Antibody Fv variants against a DUF1398 domain-containing protein

The target is a DUF1398 domain-containing protein from Hyphomicrobiales.

Target sequence: MNTATIAECMTASFADTPFPLVVQKLAGAGVVSYRTDLMALRNTYYDGGSESFDERVPLADAPAIAATFDAGGVAETVKAIQRREIGYAEFLRRIMAAGCASYEVFFGGRKAVYVGRDGNAYVEPFPAAKT

Starting Fv, with heavy (HC) and light (LC) chains each numbered sequentially: VH: QVQLQQSGAELMNPGASVKISCKSTGYSSKPFIAEWVKQRPGHGLEWMGEIALNFGIVNHNEKFKGKAIFTADASSNTAYMELSSLTSEDSAVYYCARQLGFEIYVLAYWGQGTLVTVSA VL: DVLMTQTPLSLPVSLGDQASISCRSSQTLRKSNGNARLEWYLQKPGQSPKLLIYKESNRASGVPDRVSGSGSGTDFTLKISRVEAEDLGVYYCFQNSFLPSTFGGGTKLEIK

Predicted starting complex, target first:
Amino acid sequence: MNTATIAECMTASFADTPFPLVVQKLAGAGVVSYRTDLMALRNTYYDGGSESFDERVPLADAPAIAATFDAGGVAETVKAIQRREIGYAEFLRRIMAAGCASYEVFFGGRKAVYVGRDGNAYVEPFPAAKT
Amino acid sequence: QVQLQQSGAELMNPGASVKISCKSTGYSSKPFIAEWVKQRPGHGLEWMGEIALNFGIVNHNEKFKGKAIFTADASSNTAYMELSSLTSEDSAVYYCARQLGFEIYVLAYWGQGTLVTVSA
Amino acid sequence: DVLMTQTPLSLPVSLGDQASISCRSSQTLRKSNGNARLEWYLQKPGQSPKLLIYKESNRASGVPDRVSGSGSGTDFTLKISRVEAEDLGVYYCFQNSFLPSTFGGGTKLEIK
């Protein structure tokens, strides 16, 4: 994986670069999936083999993660960032306040999976055209 | 230099469907986001939506949801837009456009446009 | 959706005049990072639109110094200090801060 490119994508995300551009750039760097651990504020990126790369999520003043997972609150927050109503830092704060402890983005599966402290989950497919 | 080549003009009957292509050629080998823009005579420009060629991530203008379907073939750097149930209101020039680079997401490069004419 | 209101609809000028085109958004385009994604495009007859200005005031490559943009979150202006024949056509403002992205209605810059 090209770790310099992955680091540029983190910077771009906090500069509110649209998710479709970030995903395409990460894929070009060799990433096939990544996990954001909001309890540790750490991303782990995976290639199609056994390689991984970790980096910090530079979120200032991160809120506490709520004990109860609010799937509706996560879904509304996803809708807000997709409409560009909020930026990536605010997106992270809102899903943490909604009880999201981690999420994973799967490029092959074209989805993200948001998971709470209690193991409840919300699955969000990439926005797609009808095939 | 990046170029966007669109498919040729189409003369269509009401109720038919049409598929317009937009191929990116030139310097960049990286996938792009194709933006689709409608221009009716006398009505100016209207953003229809976009597709990221890798992974098929789509954002629609709700006005065109159900009218326009965006697809892509990332291996050939080609985006497609299919218009269904054509009416006279669909008679327009349709443009594709793409961003300049990773950090600048503007309509930097435009195709030549595709005229769609729906007969009365 | 963000409504973009352009004035005037038509702007007749003599060559060498100054020209000013206004665009107003129905809500602030300024995001938390302080930037507004407001863009200006020129469409000449029989041609595709071309980018002139992005992020309110940045000139695209090849755009002459006589073309400038400014803005204040909801009110945006494109100015041409000395109009030349190559400046004639229809100008569109475009907001790309919120989806759906929206165009203004256009302003035709034409000779008197």
């Amino acid at each position: 994986m090209n770790t310099a490119t992955i680091a540029e994508c983190m910077t771009a995300s906090f500069a509110d670069t649209p998710f479709p551009l970030v995903v395409q750039k990460l894929a070009g760097a060799g990433v096939v999936s990544y996990r954001t651990d909001l309890m540790a504020l750490r991303n782990t990126y995976y290639d199609g083999g056994s390689e991984s790369f970790d980096e910090r999520v530079p979120l200032a003043d991160a809120p506490a993660i709520a004990a109860t997972f609010d799937a509706g609150g996560v879904a509304e927050t996803v809708k807000a960032i997709q409409r560009r109503e909020i930026g990536y830092a605010e997106f992270l704060r809102r899903i943490m306040a909604a009880g999201c402890a981690s999420y994973e983005v799967f490029f092959g599966g074209r989805k993200a999976v948001y998971v709470g402290r209690d193991g409840n989950a919300y699955v969000e497919p990439f926005p797609a055209a009808k095939t | 230099q990046v170029q966007l080549q669109q498919s040729g003009a189409e003369l269509m009957n009401p109720g038919a469907s049409v598929k317009i292509s937009c191929k990116s050629t030139g310097y960049s080998s990286k996938p792009f986001i194709a933006e689709w823009v409608k221009q009716r005579p006398g009505h100016g420009l209207e953003w229809m939506g976009e597709i990221a060629l890798n992974f098929g991530i789509v954002n629609h203008n709700e006005k065109f949801k159900g009218k326009a379907i965006f697809t892509a073939d990332a291996s050939s750097n080609t985006a497609y837009m299919e218009l269904s149930s054509l009416t006279s209101e669909d008679s327009a020039v349709y443009y594709c456009a793409r961003q300049l680079g990773f950090e600048i997401y503007v309509l930097a490069y435009w195709g030549q446009g595709t005229l769609v004419t729906v007969s009365a | 959706d963000v409504l973009m209101t352009q004035t005037p609809l038509s702007l007749p000028v003599s060559l060498g005049d100054q020209a000013s085109i206004s665009c107003r958004s129905s809500q602030t385009l300024r995001k938390s990072n302080g930037n507004a994604r407001l863009e200006w495009y020129l469409q000449k007859p029989g041609q595709s639109p071309k980018l002139l200005i992005y992020k309110e005031s940045n000139r695209a490559s090849g755009v002459p110094d006589r073309v400038s943009g400014s803005g204040s979150g909801t009110d945006f202006t494109l100015k041409i200090s000395r109009v030349e024949a190559e400046d004639l056509g229809v100008y569109y403002c475009f907001q790309n801060s919120f989806l759906p992205s929206t165009f203004g209605g256009g302003t035709k810059l034409e000779i008197k």

All structures and binding outcomes here are computed predictions, and none comes from an assay.

The first mutant combined HC Pro31His with HC Glu50Gln and was predicted to be neutral, so the starting design remained the current lead. Histidine settled against target Gln24, which proline had only grazed, while the uncharged glutamine gave up a salt bridge to target Arg84. The gain and loss may have cancelled, or neither mattered much.

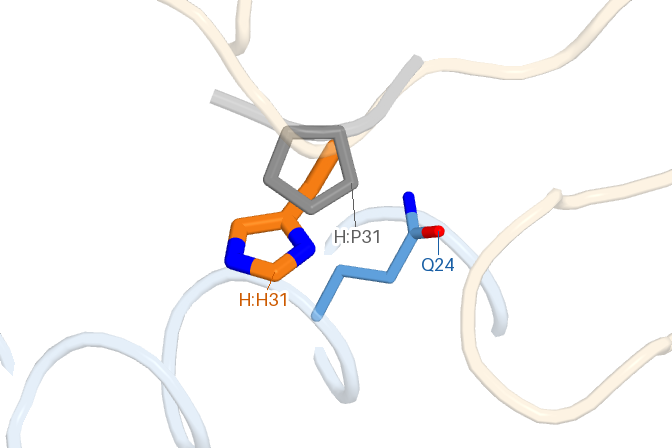
HC Pro31His beside target Gln24, with the old side chain gray, the new one orange and target residues blue. Throughout, dashed lines are the polar contacts of just the one model drawn; the text goes by what most predictions agree on, which may be fewer bonds.

With HC Gly56Glu and LC Ser32Glu, computed binding went up, and both swaps entered the current lead. The contacts did not explain why. HC Glu56 only brushed target Arg110, and LC Glu32, replacing a serine with no steady contact, sat near the like charge of target Glu90.

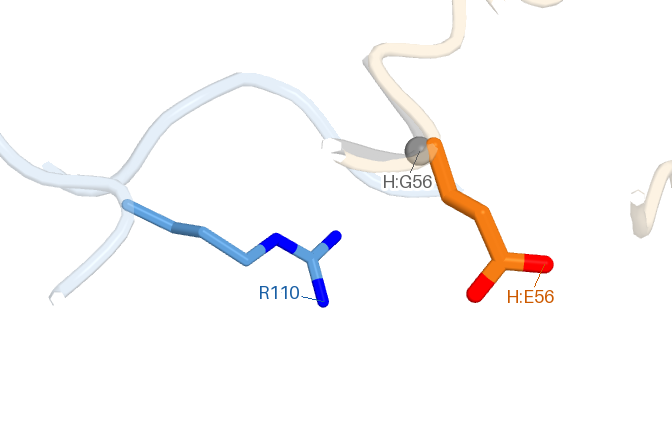
HC Gly56Glu and target Arg110.

HC Asn54Leu plus HC Phe102Leu raised predicted affinity, and this mutant became the current lead. HC Leu54 kept the asparagine's packing and backbone hydrogen bond with target Gln24. Like the phenylalanine, HC Leu102 lay against target Cys9, Ala12, Leu21, Val22 and Lys25, a largely nonpolar patch suited to leucine, but it also reached Glu8 and made a backbone hydrogen bond to Thr17. Elsewhere, LC Glu32 gained a salt bridge to target Arg93, so the benefit had several possible sources.

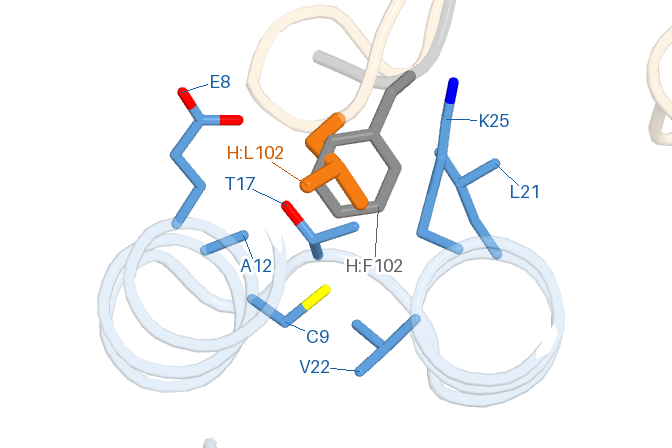
HC Phe102Leu among target Glu8, Cys9, Ala12, Thr17, Leu21, Val22 and Lys25.

The combination of HC Phe32Trp, LC Phe98Val and LC Leu99Arg left the modelled interaction about the same and was not kept. HC Trp32 preserved a backbone hydrogen bond to target Gln24, while the small LC Val98 lost the ring's contact with target Glu85. LC Arg99 retained the main-chain bond to target Arg83 but put positive charge beside Arg84, whose salt bridge to HC Glu50 disappeared. Those apparent drawbacks had little net effect.

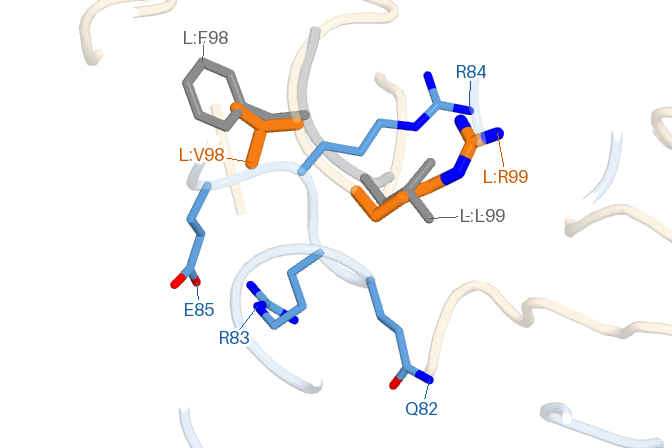
LC Leu99Arg and LC Phe98Val near target Gln82, Arg83, Arg84 and Glu85.

HC Leu53Val with HC Leu54Met was predicted to be neutral, and the current lead stood. Both positions kept their backbone hydrogen bonds to target Gln24, and the longer methionine also reached target Ala27. Bonds made by the main chain can survive a change of side chain, which probably explained the tolerance.

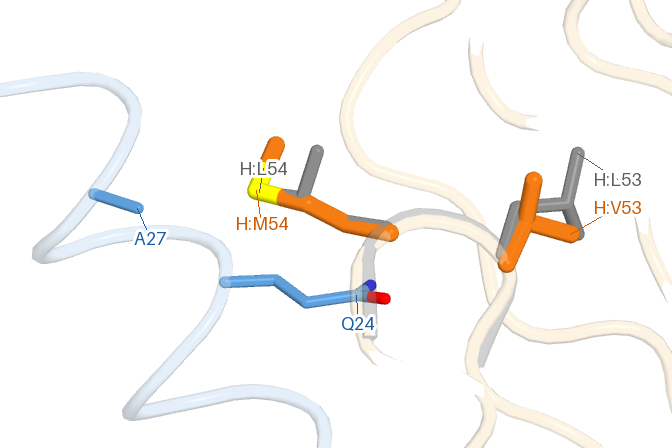
HC Leu54Met and HC Leu53Val beside target Gln24 and Ala27.

When HC Leu53Phe was paired with LC Leu99His, predicted affinity fell, and both were dropped. The backbone bonds to target Gln24 and Arg83 survived, and histidine even added a hydrogen bond to target Arg84. However, HC Glu50 lost its salt bridge, HC Ile33 left target Pro20, and HC Leu102 left target Glu8. The rings may have disturbed the surrounding fit, since losing that salt bridge had been tolerated before.

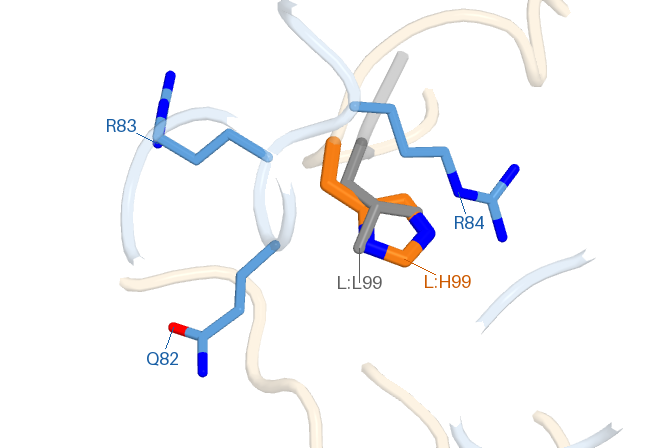
LC Leu99His near target Gln82, Arg83 and Arg84.

Computed binding held level with HC Leu102Tyr and HC Tyr105Phe, so neither was carried forward. HC Tyr102 lay against target Leu21, Gln24 and Lys25, giving up leucine's contacts with Glu8, Cys9, Ala12, Thr17 and Val22. Lacking a hydroxyl, HC Phe105 traded a hydrogen bond to target Arg84 for packing against it, and still covered Pro18 and Leu21. This face of the target seemed to accept more than one arrangement of hydrophobic side chains.

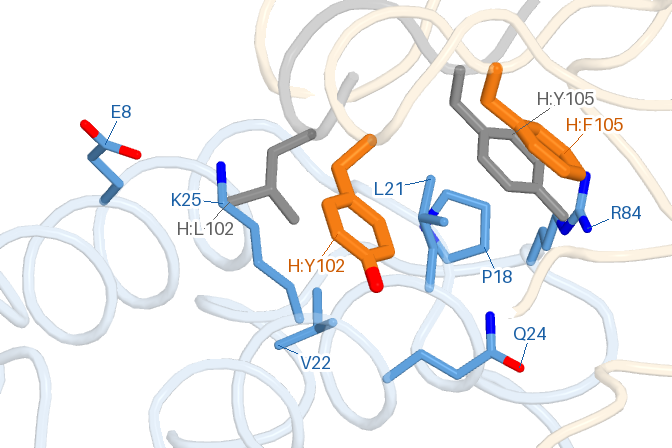
HC Leu102Tyr and HC Tyr105Phe with target Glu8, Pro18, Leu21, Val22, Gln24, Lys25 and Arg84.

A mutant carrying HC Val58Phe and LC Phe98Met was expected to bind about as well as the current lead, which stayed in place. HC Phe58 spread over target Pro127, Ala128 and Ala129 but lost valine's main-chain bond to Pro127, possibly an even trade. LC Met98 let go of target Glu85 and only skimmed Arg83 and Arg84.

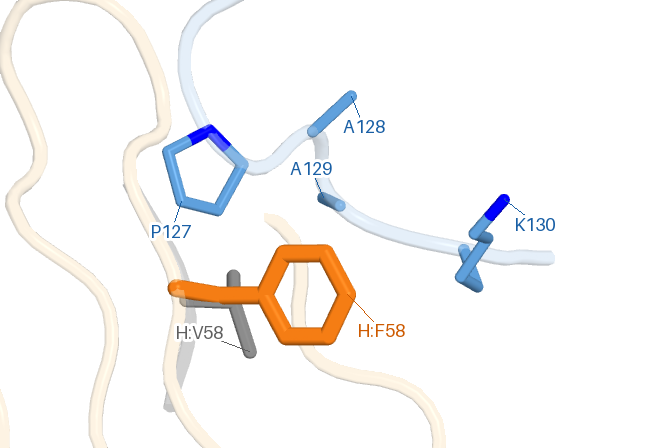
HC Val58Phe along target Pro127, Ala128, Ala129 and Lys130.

HC Gln99Leu together with LC Asn33Ser made the modelled interaction stronger, giving a new current lead. HC Leu99 met target Leu21 as the glutamine had, but with a nonpolar side chain that plausibly matched it better. The shorter LC Ser33 kept a hydrogen bond to target Asp16, lost one to the Phe14 backbone and nestled against Ala15. HC Tyr105 also gained contact with target Thr17 while losing its bond to Arg84. Neither swap was tested alone.

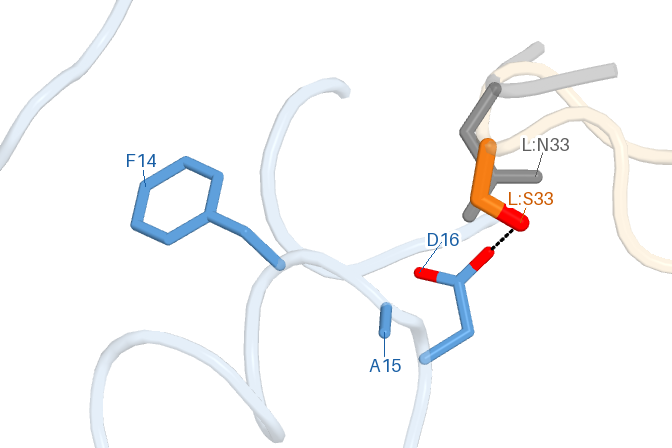
LC Asn33Ser beside target Phe14, Ala15 and Asp16.

The pair HC Tyr105Asp and LC Ser33Glu was predicted to be deleterious and was discarded. Where tyrosine had covered target Thr17, Pro18 and Leu21, aspartate reached only Pro18. LC Glu33 made no steady contact, forfeiting serine's hold on target Ala15 and Asp16, and HC Leu99 came away from target Leu21. Adding carboxylates near a hydrophobic patch and the acidic Asp16 was probably a poor match.

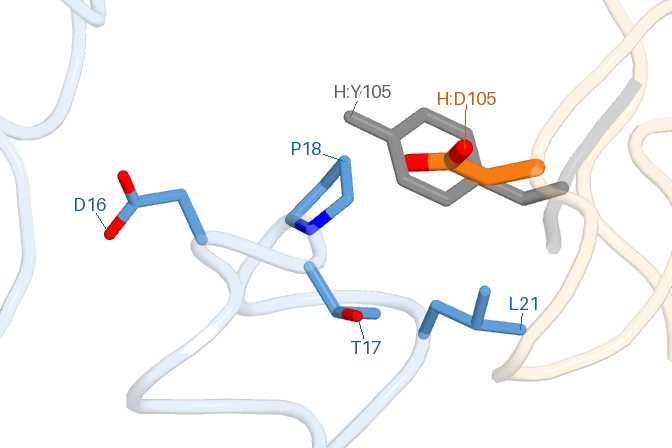
HC Tyr105Asp near target Asp16, Thr17, Pro18 and Leu21.

With HC Pro31Leu and LC Phe98Trp, computed binding went down, leaving the current lead unchanged. HC Leu31 lost proline's faint contact with target Gln24, whereas the larger LC Trp98 touched target Arg84 as well as Glu85. The cost may have arisen farther away, where HC Val58 lost its main-chain bond to target Pro127 and its contact with Ala128, and HC Leu99 left target Leu21.

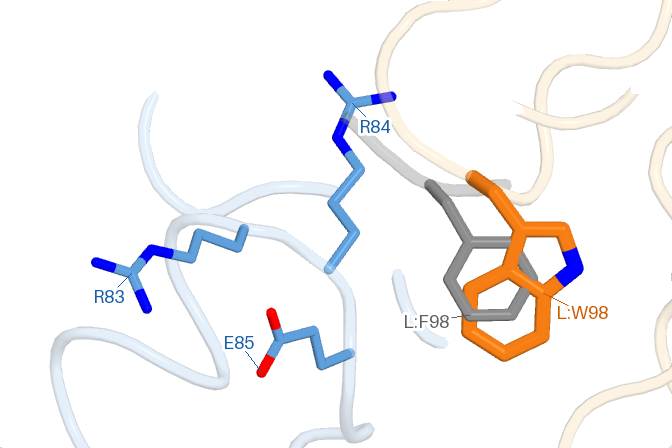
LC Phe98Trp beside target Arg83, Arg84 and Glu85.

HC Gly101Ser and LC Phe98Lys left predicted affinity essentially unchanged, and the mutant was set aside. Serine, like glycine, hardly reached target Leu21. Lysine gave up the ring's packing against target Glu85 and formed no salt bridge with it, lying only loosely by Arg83, Arg84 and Glu85. As with valine and methionine, the ring at LC position 98 looked dispensable.

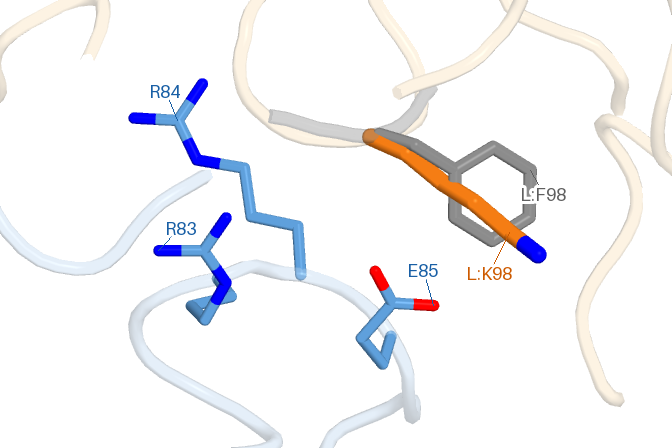
LC Phe98Lys near target Arg83, Arg84 and Glu85.

The mutant with HC Asn59Asp and LC Leu99Phe was expected to be a weaker binder and was not adopted. HC position 59 stayed marginal, shifting from target Gln82 toward Pro20 and Pro127. LC Phe99 held on to target Arg83 but lost leucine's packing against Arg84, perhaps because a rigid ring fitted less well there. A salt bridge that HC Glu56 had by then formed with target Arg110 also vanished.

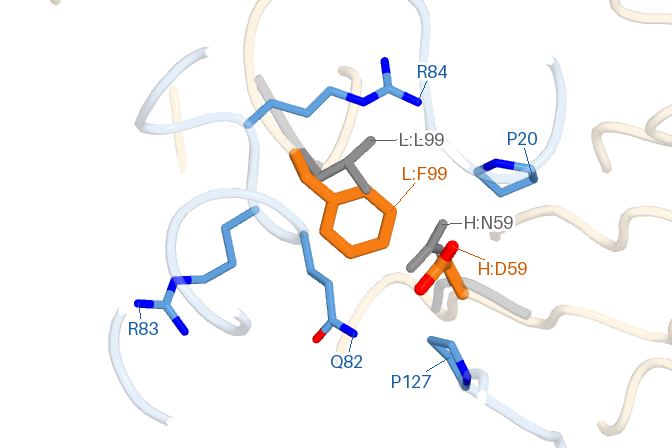
LC Leu99Phe and HC Asn59Asp with target Pro20, Gln82, Arg83, Arg84 and Pro127.

HC Leu102Ile combined with LC Leu99Trp weakened the modelled interaction, so both leucines stayed. Locally, little looked worse: isoleucine lost target Glu8 but added packing with Thr17 and Leu21, and tryptophan kept the contacts with target Arg83 and Arg84. Farther off, HC Phe55 separated from target Arg110 and Phe126, and HC Glu56 lost its salt bridge. Either swap could have shifted the way the Fv sat.

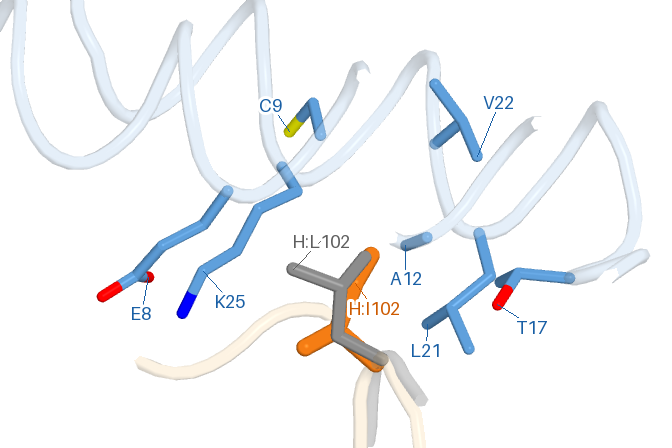
HC Leu102Ile among target Glu8, Cys9, Ala12, Thr17, Leu21, Val22 and Lys25.

Together, HC Val106Thr, LC Phe98Lys and LC Ser101Leu were predicted to be beneficial, and all three joined the current lead. HC position 106 had no steady target contact before or after. LC Lys98 again gave up packing on target Glu85, and LC Leu101 came just within reach of target Arg84, unlike the serine. The clearest gain was indirect, with LC Lys31 settling against target Arg84 and Ile86. Since the lysine swap had appeared in a neutral mutant, the other swaps may have helped by adjusting the loops.

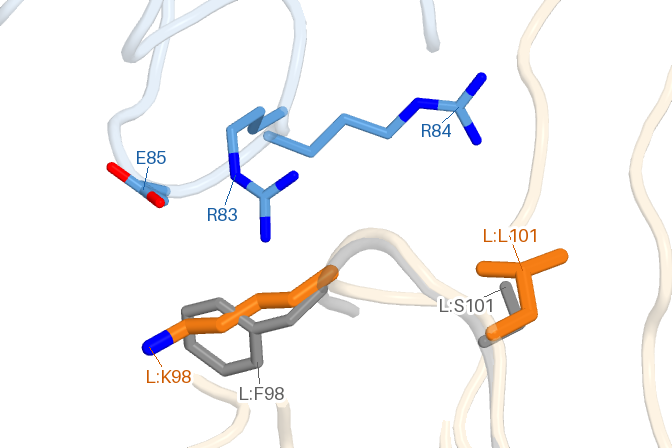
LC Phe98Lys and LC Ser101Leu near target Arg83, Arg84 and Glu85.

HC Leu53Asn with HC Tyr105Ile made no real difference to computed binding, and the current lead was retained. Asparagine preserved the backbone bond to target Gln24. Isoleucine lost target Thr17 but still covered Pro18 and Leu21, as phenylalanine had and aspartate had not, suggesting that hydrophobic cover mattered more than an aromatic ring.

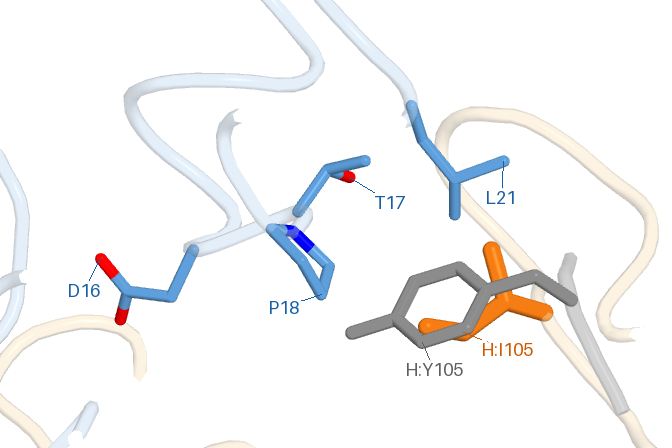
HC Tyr105Ile near target Asp16, Thr17, Pro18 and Leu21.

The best design overall carried HC Asn54Leu, Gly56Glu, Gln99Leu, Phe102Leu and Val106Thr, with LC Ser32Glu, Asn33Ser, Phe98Lys and Ser101Leu. Its interface was modelled with confidence, and it was predicted to bind far more strongly than the start.

Final sequence: VH: QVQLQQSGAELMNPGASVKISCKSTGYSSKPFIAEWVKQRPGHGLEWMGEIALLFEIVNHNEKFKGKAIFTADASSNTAYMELSSLTSEDSAVYYCARLLGLEIYTLAYWGQGTLVTVSA VL: DVLMTQTPLSLPVSLGDQASISCRSSQTLRKESGNARLEWYLQKPGQSPKLLIYKESNRASGVPDRVSGSGSGTDFTLKISRVEAEDLGVYYCFQNSKLPLTFGGGTKLEIK

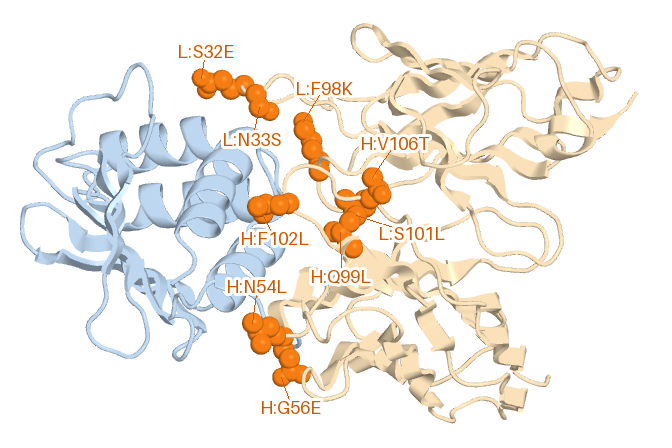
The whole final complex, with the target pale blue, the binder pale orange and side chains that differ from the start as orange spheres.

Because swaps always came in groups, the preferences for this target are inferences. The predictions favored hydrophobic cover over target Pro18, Pro20, Leu21 and the neighboring helix around Cys9 and Ala12, supplied by HC Ile33, Leu99, Leu102 and Tyr105, with phenylalanine or isoleucine also tolerated at HC 105. HC Phe55 and Ile57, never varied, provided nonpolar contact around target Val23, Ala27, Phe107 and Phe126. Backbone bonds ran from HC 53 and 54 to target Gln24, from HC 58 to target Pro127, and from LC 99 to target Arg83, where leucine was never bettered.

On the polar side, the predictions favored a small hydrogen-bonding residue at LC 33 for target Asp16, and glutamates at LC 32 and HC 56, within reach of target Arg93 and Arg110, although the Arg110 bridge was absent from the final model. The HC Glu50 bridge to target Arg84 remained but did not seem essential, and LC 98 accepted varied side chains. The changes to avoid, going by the mutants with weaker predicted binding, were above all aromatic rings at LC 99 and acidic residues at HC 105 and LC 33, and more tentatively extra bulk at HC 53 or LC 98.